# Shaping a minibinder against a VRR-NUC domain-containing protein

The site on this bacterial VRR-NUC domain-containing protein poses a mixed chemical problem. Nonpolar side chains lie among charged and polar ones on its helices, next to a proline-rich loop. A binder has to cover the greasy parts without leaving polar groups cut off from both water and a partner.

Target sequence: MPRNMPPTDGYPSEHLEQVQLVAMVEAAYPREAAMLFAIPNGGDRNVLVAVKLKKEGVRRGVPDMFLALPRGGWHGLFIEMKRRRGGVVSREQKEYIAALNAAGYRACVCRGCDEAFEAIRNYLK

Starting minibinder, 74 residues long: MSEGFEEAIRMVRRLIRRLREVTDDPEIILRKVLDFLEEYPGYRDNPDLRRRVIRELREEFKGERELLRRFGIV

Predicted structure:
Amino acid sequence: MPRNMPPTDGYPSEHLEQVQLVAMVEAAYPREAAMLFAIPNGGDRNVLVAVKLKKEGVRRGVPDMFLALPRGGWHGLFIEMKRRRGGVVSREQKEYIAALNAAGYRACVCRGCDEAFEAIRNYLK
Amino acid sequence: MSEGFEEAIRMVRRLIRRLREVTDDPEIILRKVLDFLEEYPGYRDNPDLRRRVIRELREEFKGERELLRRFGIV
């Protein structure tokens, strides 16, 4: 599903969930929020933009967001954002998440901003 | 028409509730809600939706008249 489609089933798009997450993190953790950023990873772009980003190093399966703060022996937290309902975790996403966890990063799928905020809160403890 | 507005209002209410759990500053809450609304599909281009949301914000922040005035909501 495109990241910013009008709601059709009463659940926010991935884009709206991510906007809400950023708002929550900025409000709760204003200092740490500077280290939380979005990673380009393809999505619904025109072909010319997608080709340029790929040549610049955008990779399929990379999670949507990264919190660049080490905690508890981990080198940072990657978050793959999904809607609360729907949204498929692709094979590439699963493989990348596994590789990140093996490399010493925390990486997880979060369905909705509440799950993602909880993951960040737990990570920052 | 009314179903879409109700969904928007539910999302605004949820976001306000979430933000109140992490900050006591109503100005921060209102700014973040307005930022969210800029991304809500159709909000910019639907005057009826904007009016409905503004009515909701007046209710949610009714104890904060000065703040609402500063943001042009009252």

All structures and binding changes here come from computer prediction, not from laboratory measurement. The binder meets the target with its first two helices and the loop that follows them. Each round makes one mutation in the incumbent, the best binder so far.

## Helix 1 and its hydrophobic and charged neighbors

Round 1 tries Leu19Val in helix 1, which is predicted to weaken binding greatly. Leucine rests against the target's Met24, whereas with valine the binder has no reliable placement. The shorter, β-branched side chain may fail to reach the methionine. Leu19 stays.

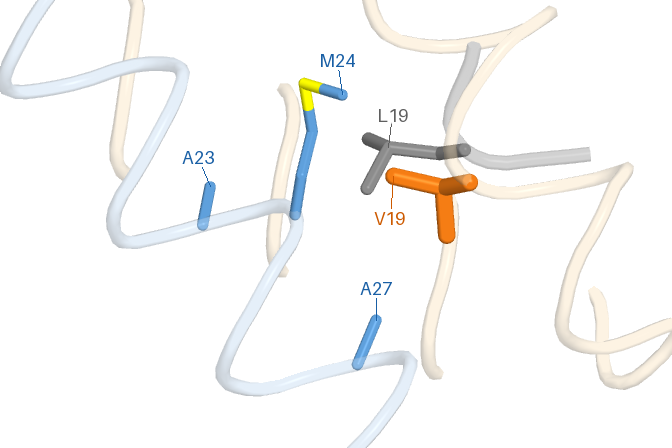
Leu19Val, with the old side chain in gray, the new one in orange, and target residues Ala23, Met24 and Ala27 in blue. Only one of the repeated predictions is pictured each time, with dashes for its possible hydrogen bonds; only those that persist from model to model count as bonds in the text.

In round 2, Met11Glu in the same helix is computed to be favorable. Glutamate keeps methionine's contact with target Pro12 and adds a salt bridge to target Arg84, against which the binder's Arg14 now also settles. The new negative charge plausibly eases repulsion between these arginines. This design becomes the incumbent.

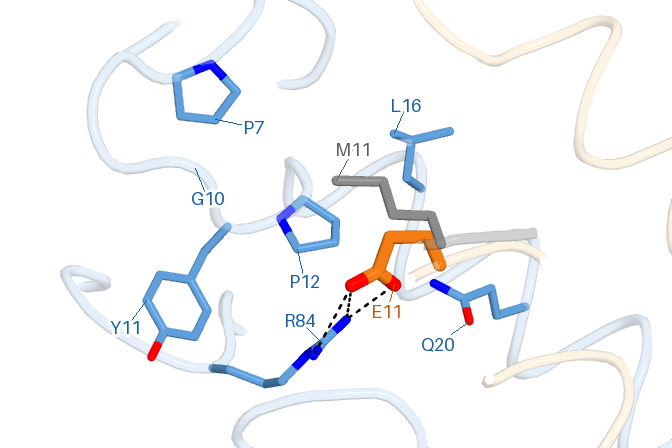
Met11Glu among target residues that include Pro12, Gln20 and Arg84.

Round 3 brings Arg18Ile, also in helix 1, and it underperforms badly in silico. Arginine lies against target Met24 and pairs with target Asp114. The isoleucine variant yields no trustworthy bound arrangement, so lost reach, lost charge and added branching cannot be told apart from this round alone.

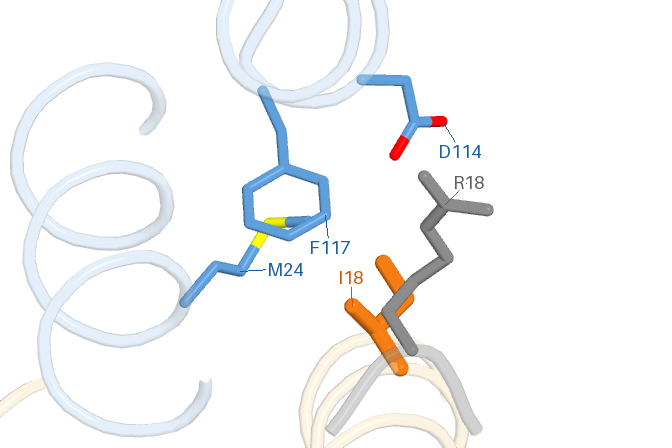
Arg18Ile beside target Met24, Asp114 and Phe117.

## The end of helix 2, its loop, and the Asp114 patch

Pro41Met, in the loop after helix 2, is computed to be strongly unfavorable in round 4. Proline sits against target Pro6, while methionine finds no lasting partner. A hydrogen bond appears between binder Glu11 and target Gln20 but does not compensate. The proline ring probably both supplies a contact and holds the loop in shape.

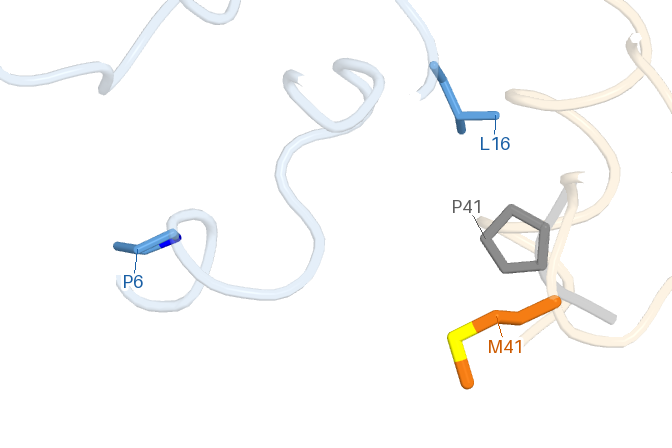
Pro41Met with target Pro6 and Leu16.

Round 5 shortens a side chain in helix 2 with Glu39Asp, which is predicted to weaken binding. Aspartate still touches and hydrogen bonds to target His15, but it loses glutamate's contact with target Val19. Since the charge is unchanged, the extra methylene group appears to matter.

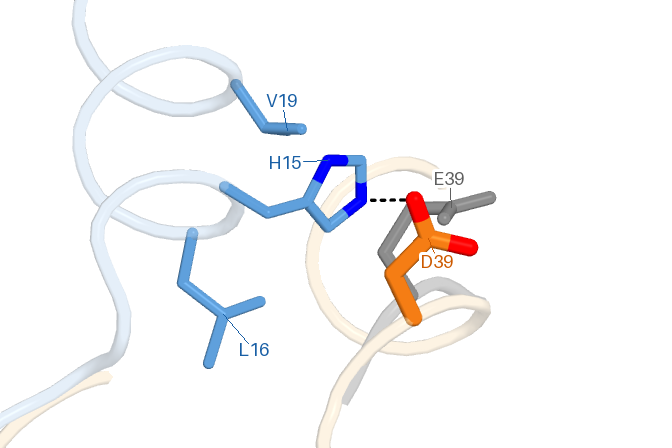
Glu39Asp near target His15, Leu16 and Val19.

Back in helix 1, Arg18Gln underperforms the incumbent by a wide margin in silico in round 6. Glutamine keeps the contact with target Met24 and hydrogen bonds to target Gln20 and Asp114, and binder Arg14 also bonds to that Gln20. The salt bridge from position 18 disappears, as does binder Glu7's contact with target Gly10. New hydrogen bonds may not repay the cost of stripping water from a shorter, polar side chain.

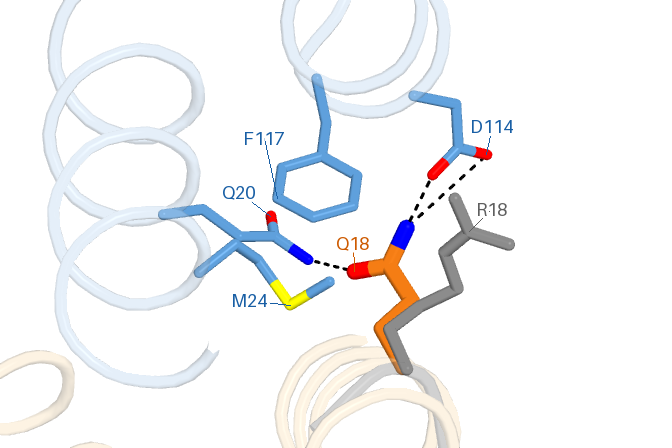
Arg18Gln with target Gln20, Met24, Asp114 and Phe117.

In round 7, Glu39Pro in helix 2 is computed to be unfavorable. Proline touches target Leu16 in place of His15 and Val19, and binder Glu11 gains a hydrogen bond to target Gln20. Both replacements at position 39 give up target Val19, which suggests that glutamate's reach is useful. Proline may also disturb the helix.

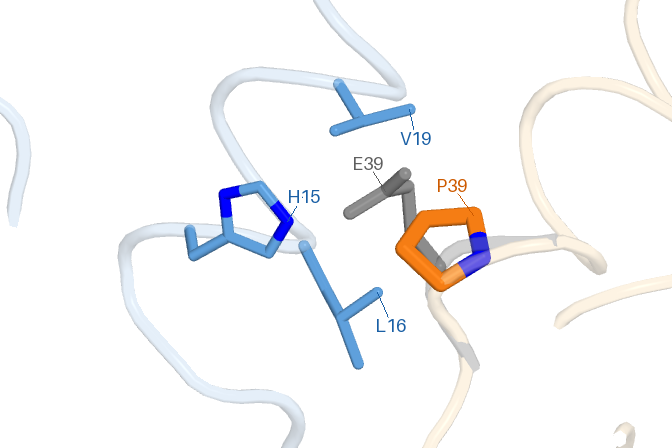
Glu39Pro alongside target His15, Leu16 and Val19.

Round 8 tests Arg18Met, and predicted binding is about unchanged. Methionine lies against target Met24, Cys113 and Asp114, while binder Arg14 gains a hydrogen bond to target Gln20. The salt bridge at position 18 therefore seems replaceable, provided a long, flexible side chain covers the patch with nonpolar surface. The incumbent keeps arginine.

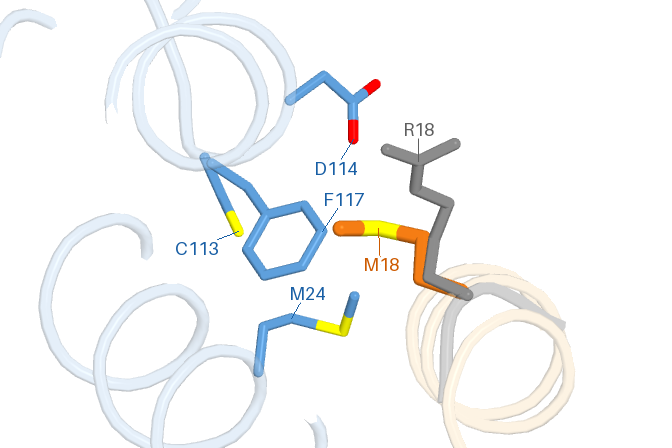
Arg18Met with target Met24, Cys113, Asp114 and Phe117.

At the same position, round 9's Arg18Val is predicted to weaken binding severely. Arginine's contacts with target Met24 and Asp114 give way to a complex too uncertain to interpret. Valine and isoleucine both branch close to the backbone, and their shared result supports a need for length and flexibility here.

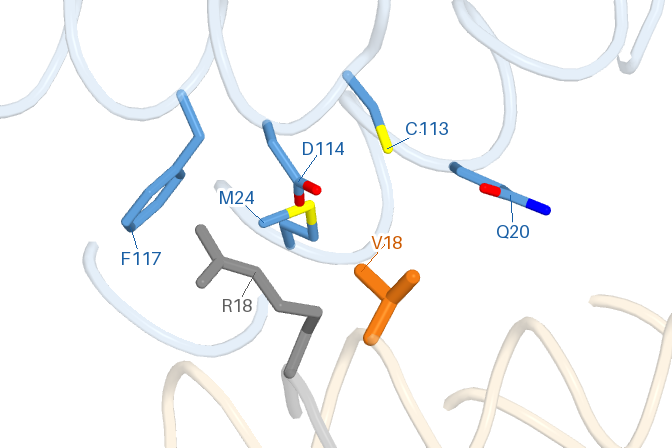
Arg18Val amid target Gln20, Met24, Cys113, Asp114 and Phe117.

## Opposite the target's Arg84 and Glu26

Round 10 makes Glu11Leu in helix 1, which underperforms in silico. Leucine preserves the contact with target Pro12 but cannot form the salt bridge to target Arg84. Binder Arg14 also loses its packing against that arginine, and binder Glu7 leaves target Gly10. Glutamate has now fared better than both methionine and leucine, pointing to its charge as the useful feature.

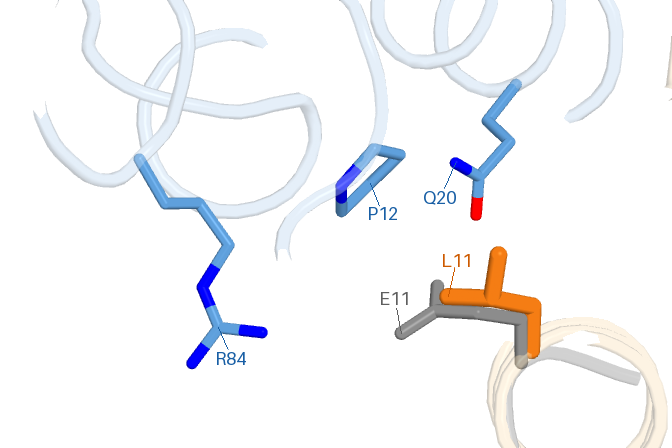
Glu11Leu near target Pro12, Gln20 and Arg84.

In helix 2, Lys32Ile is computed to be highly unfavorable in round 11. Both side chains touch target Ala23, but only lysine makes a salt bridge with target Glu26. Binder Glu39 also stops packing against target His15. Nonpolar contact alone seems a poor substitute for the charge pair.

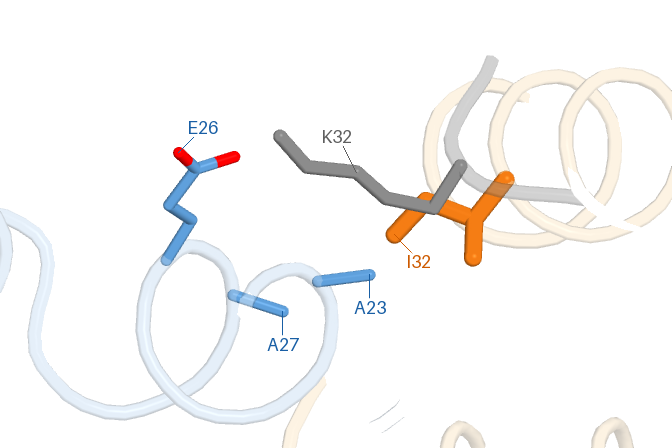
Lys32Ile with target Ala23, Glu26 and Ala27.

Round 12 puts an aromatic side chain there, and Lys32Trp is predicted to weaken binding sharply. No dependable binding geometry emerges to replace lysine's contacts with target Ala23 and Glu26. Loss of the positive charge is a likely cause for both substitutions, and tryptophan's bulk may add to it. Lys32 is retained.

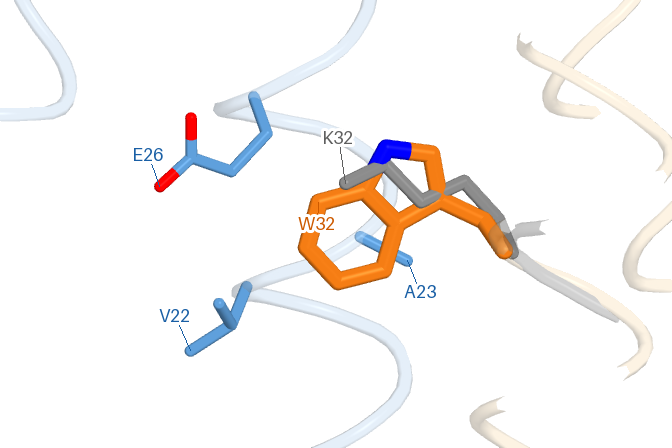
Lys32Trp beside the target's Val22, Ala23 and Glu26.

## The two ends of helix 1

Val22Ala, near the end of helix 1, underperforms heavily in silico in round 13. Valine nestles among target Met24, Ala27, Ala28 and Phe117, whereas alanine reaches only the alanines. Binder Arg14 picks up a hydrogen bond to target Gln20, but removing two methyl groups probably leaves this hydrophobic hollow underfilled.

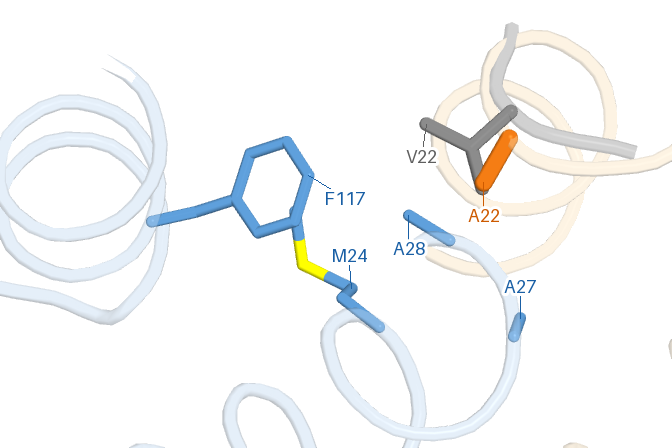
Val22Ala with target Met24, Ala27, Ala28 and Phe117.

Round 14 tries Glu7Phe near the start of that helix, which is predicted to strengthen binding. Glutamate touches target Gly10, and phenylalanine extends this contact to target Asp9. Binder Pro41 also gains contacts with target Asn4 and Met5. The ring may offer the target's loop a broader surface, and removing a negative charge near its Asp9 could help too. Phe7 joins Glu11 in the incumbent.

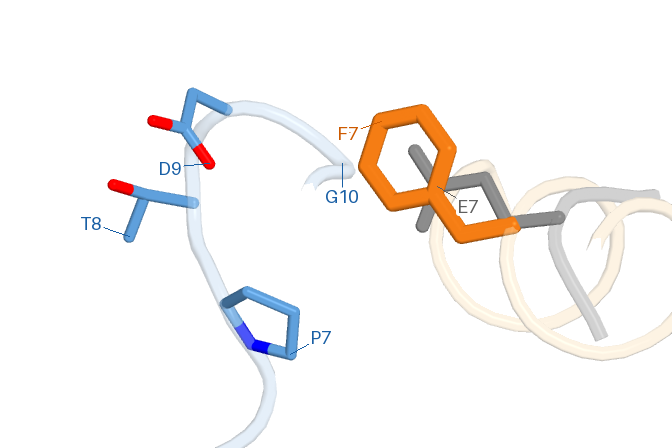
Glu7Phe along target Pro7, Thr8, Asp9 and Gly10.

## The face of helix 2 and the binder's tail

In round 15, Phe36Ser in helix 2 outperforms the incumbent in silico. Phenylalanine covers target Leu16, Val19 and Gln20, while serine only grazes that valine. Meanwhile, binder Phe7 gains contacts with target Pro7, Pro12 and Leu16. Serine's own contacts do not explain the gain. Removing one ring may let the other settle more fully, in which case the benefit could depend on Phe7. Ser36 is carried forward.

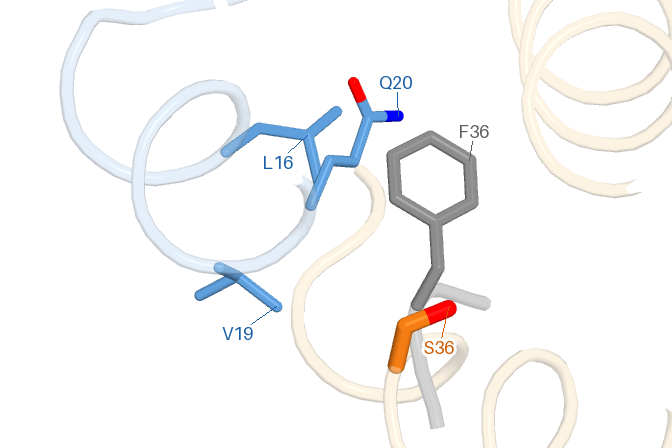
Phe36Ser facing target Leu16, Val19 and Gln20.

Round 16 alters the binder's C-terminal residue with Val74Arg, which is computed to be roughly neutral. Neither side chain makes a persistent contact with the target, consistent with a position outside the interface. The incumbent keeps valine.

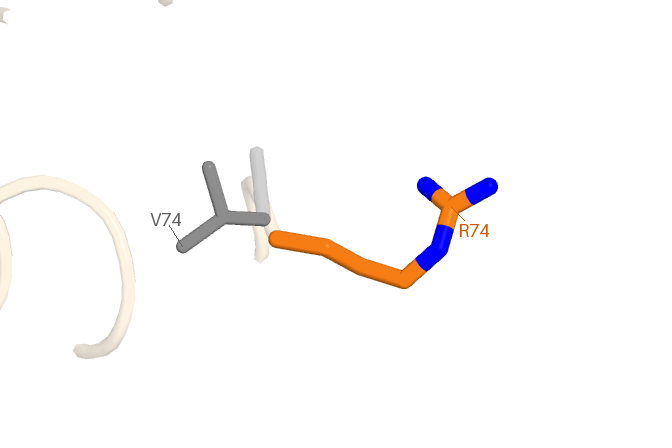
Val74Arg, with no target residue close enough to be drawn.

## The interface as a whole

The best design combines Met11Glu, Glu7Phe and Phe36Ser. It far outperforms the starting binder in silico, and its interface is predicted with confidence.

Final sequence: MSEGFEFAIREVRRLIRRLREVTDDPEIILRKVLDSLEEYPGYRDNPDLRRRVIRELREEFKGERELLRRFGIV

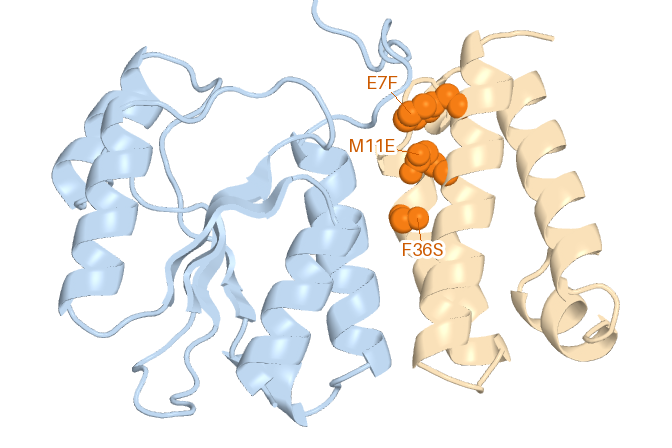
The final complex, with the target in pale blue, the binder in pale orange, and the side chains from Glu7Phe, Met11Glu and Phe36Ser as orange spheres.

Against this target, the predictions favor a well-filled hydrophobic center around target Met24, supplied by binder Leu19 and Val22. Shrinking either is very costly. Beside them, position 18 suits a long, flexible side chain such as arginine or methionine, while glutamine and the β-branched valine and isoleucine are best avoided.

Around that center, the predictions favor matched polar partners: binder Glu11 for target Arg84, binder Lys32 for target Glu26, and binder Glu39, long enough to reach both target His15 and Val19. Nonpolar replacements fare worse at all three positions, as does the shorter aspartate at 39.

Along the target's proline-rich loop, the favored binder residues are the rigid Pro41 and the aromatic Phe7. With Phe7 present, a small serine at binder position 36 is predicted to serve better than a second bulky ring, so these two positions are best chosen together.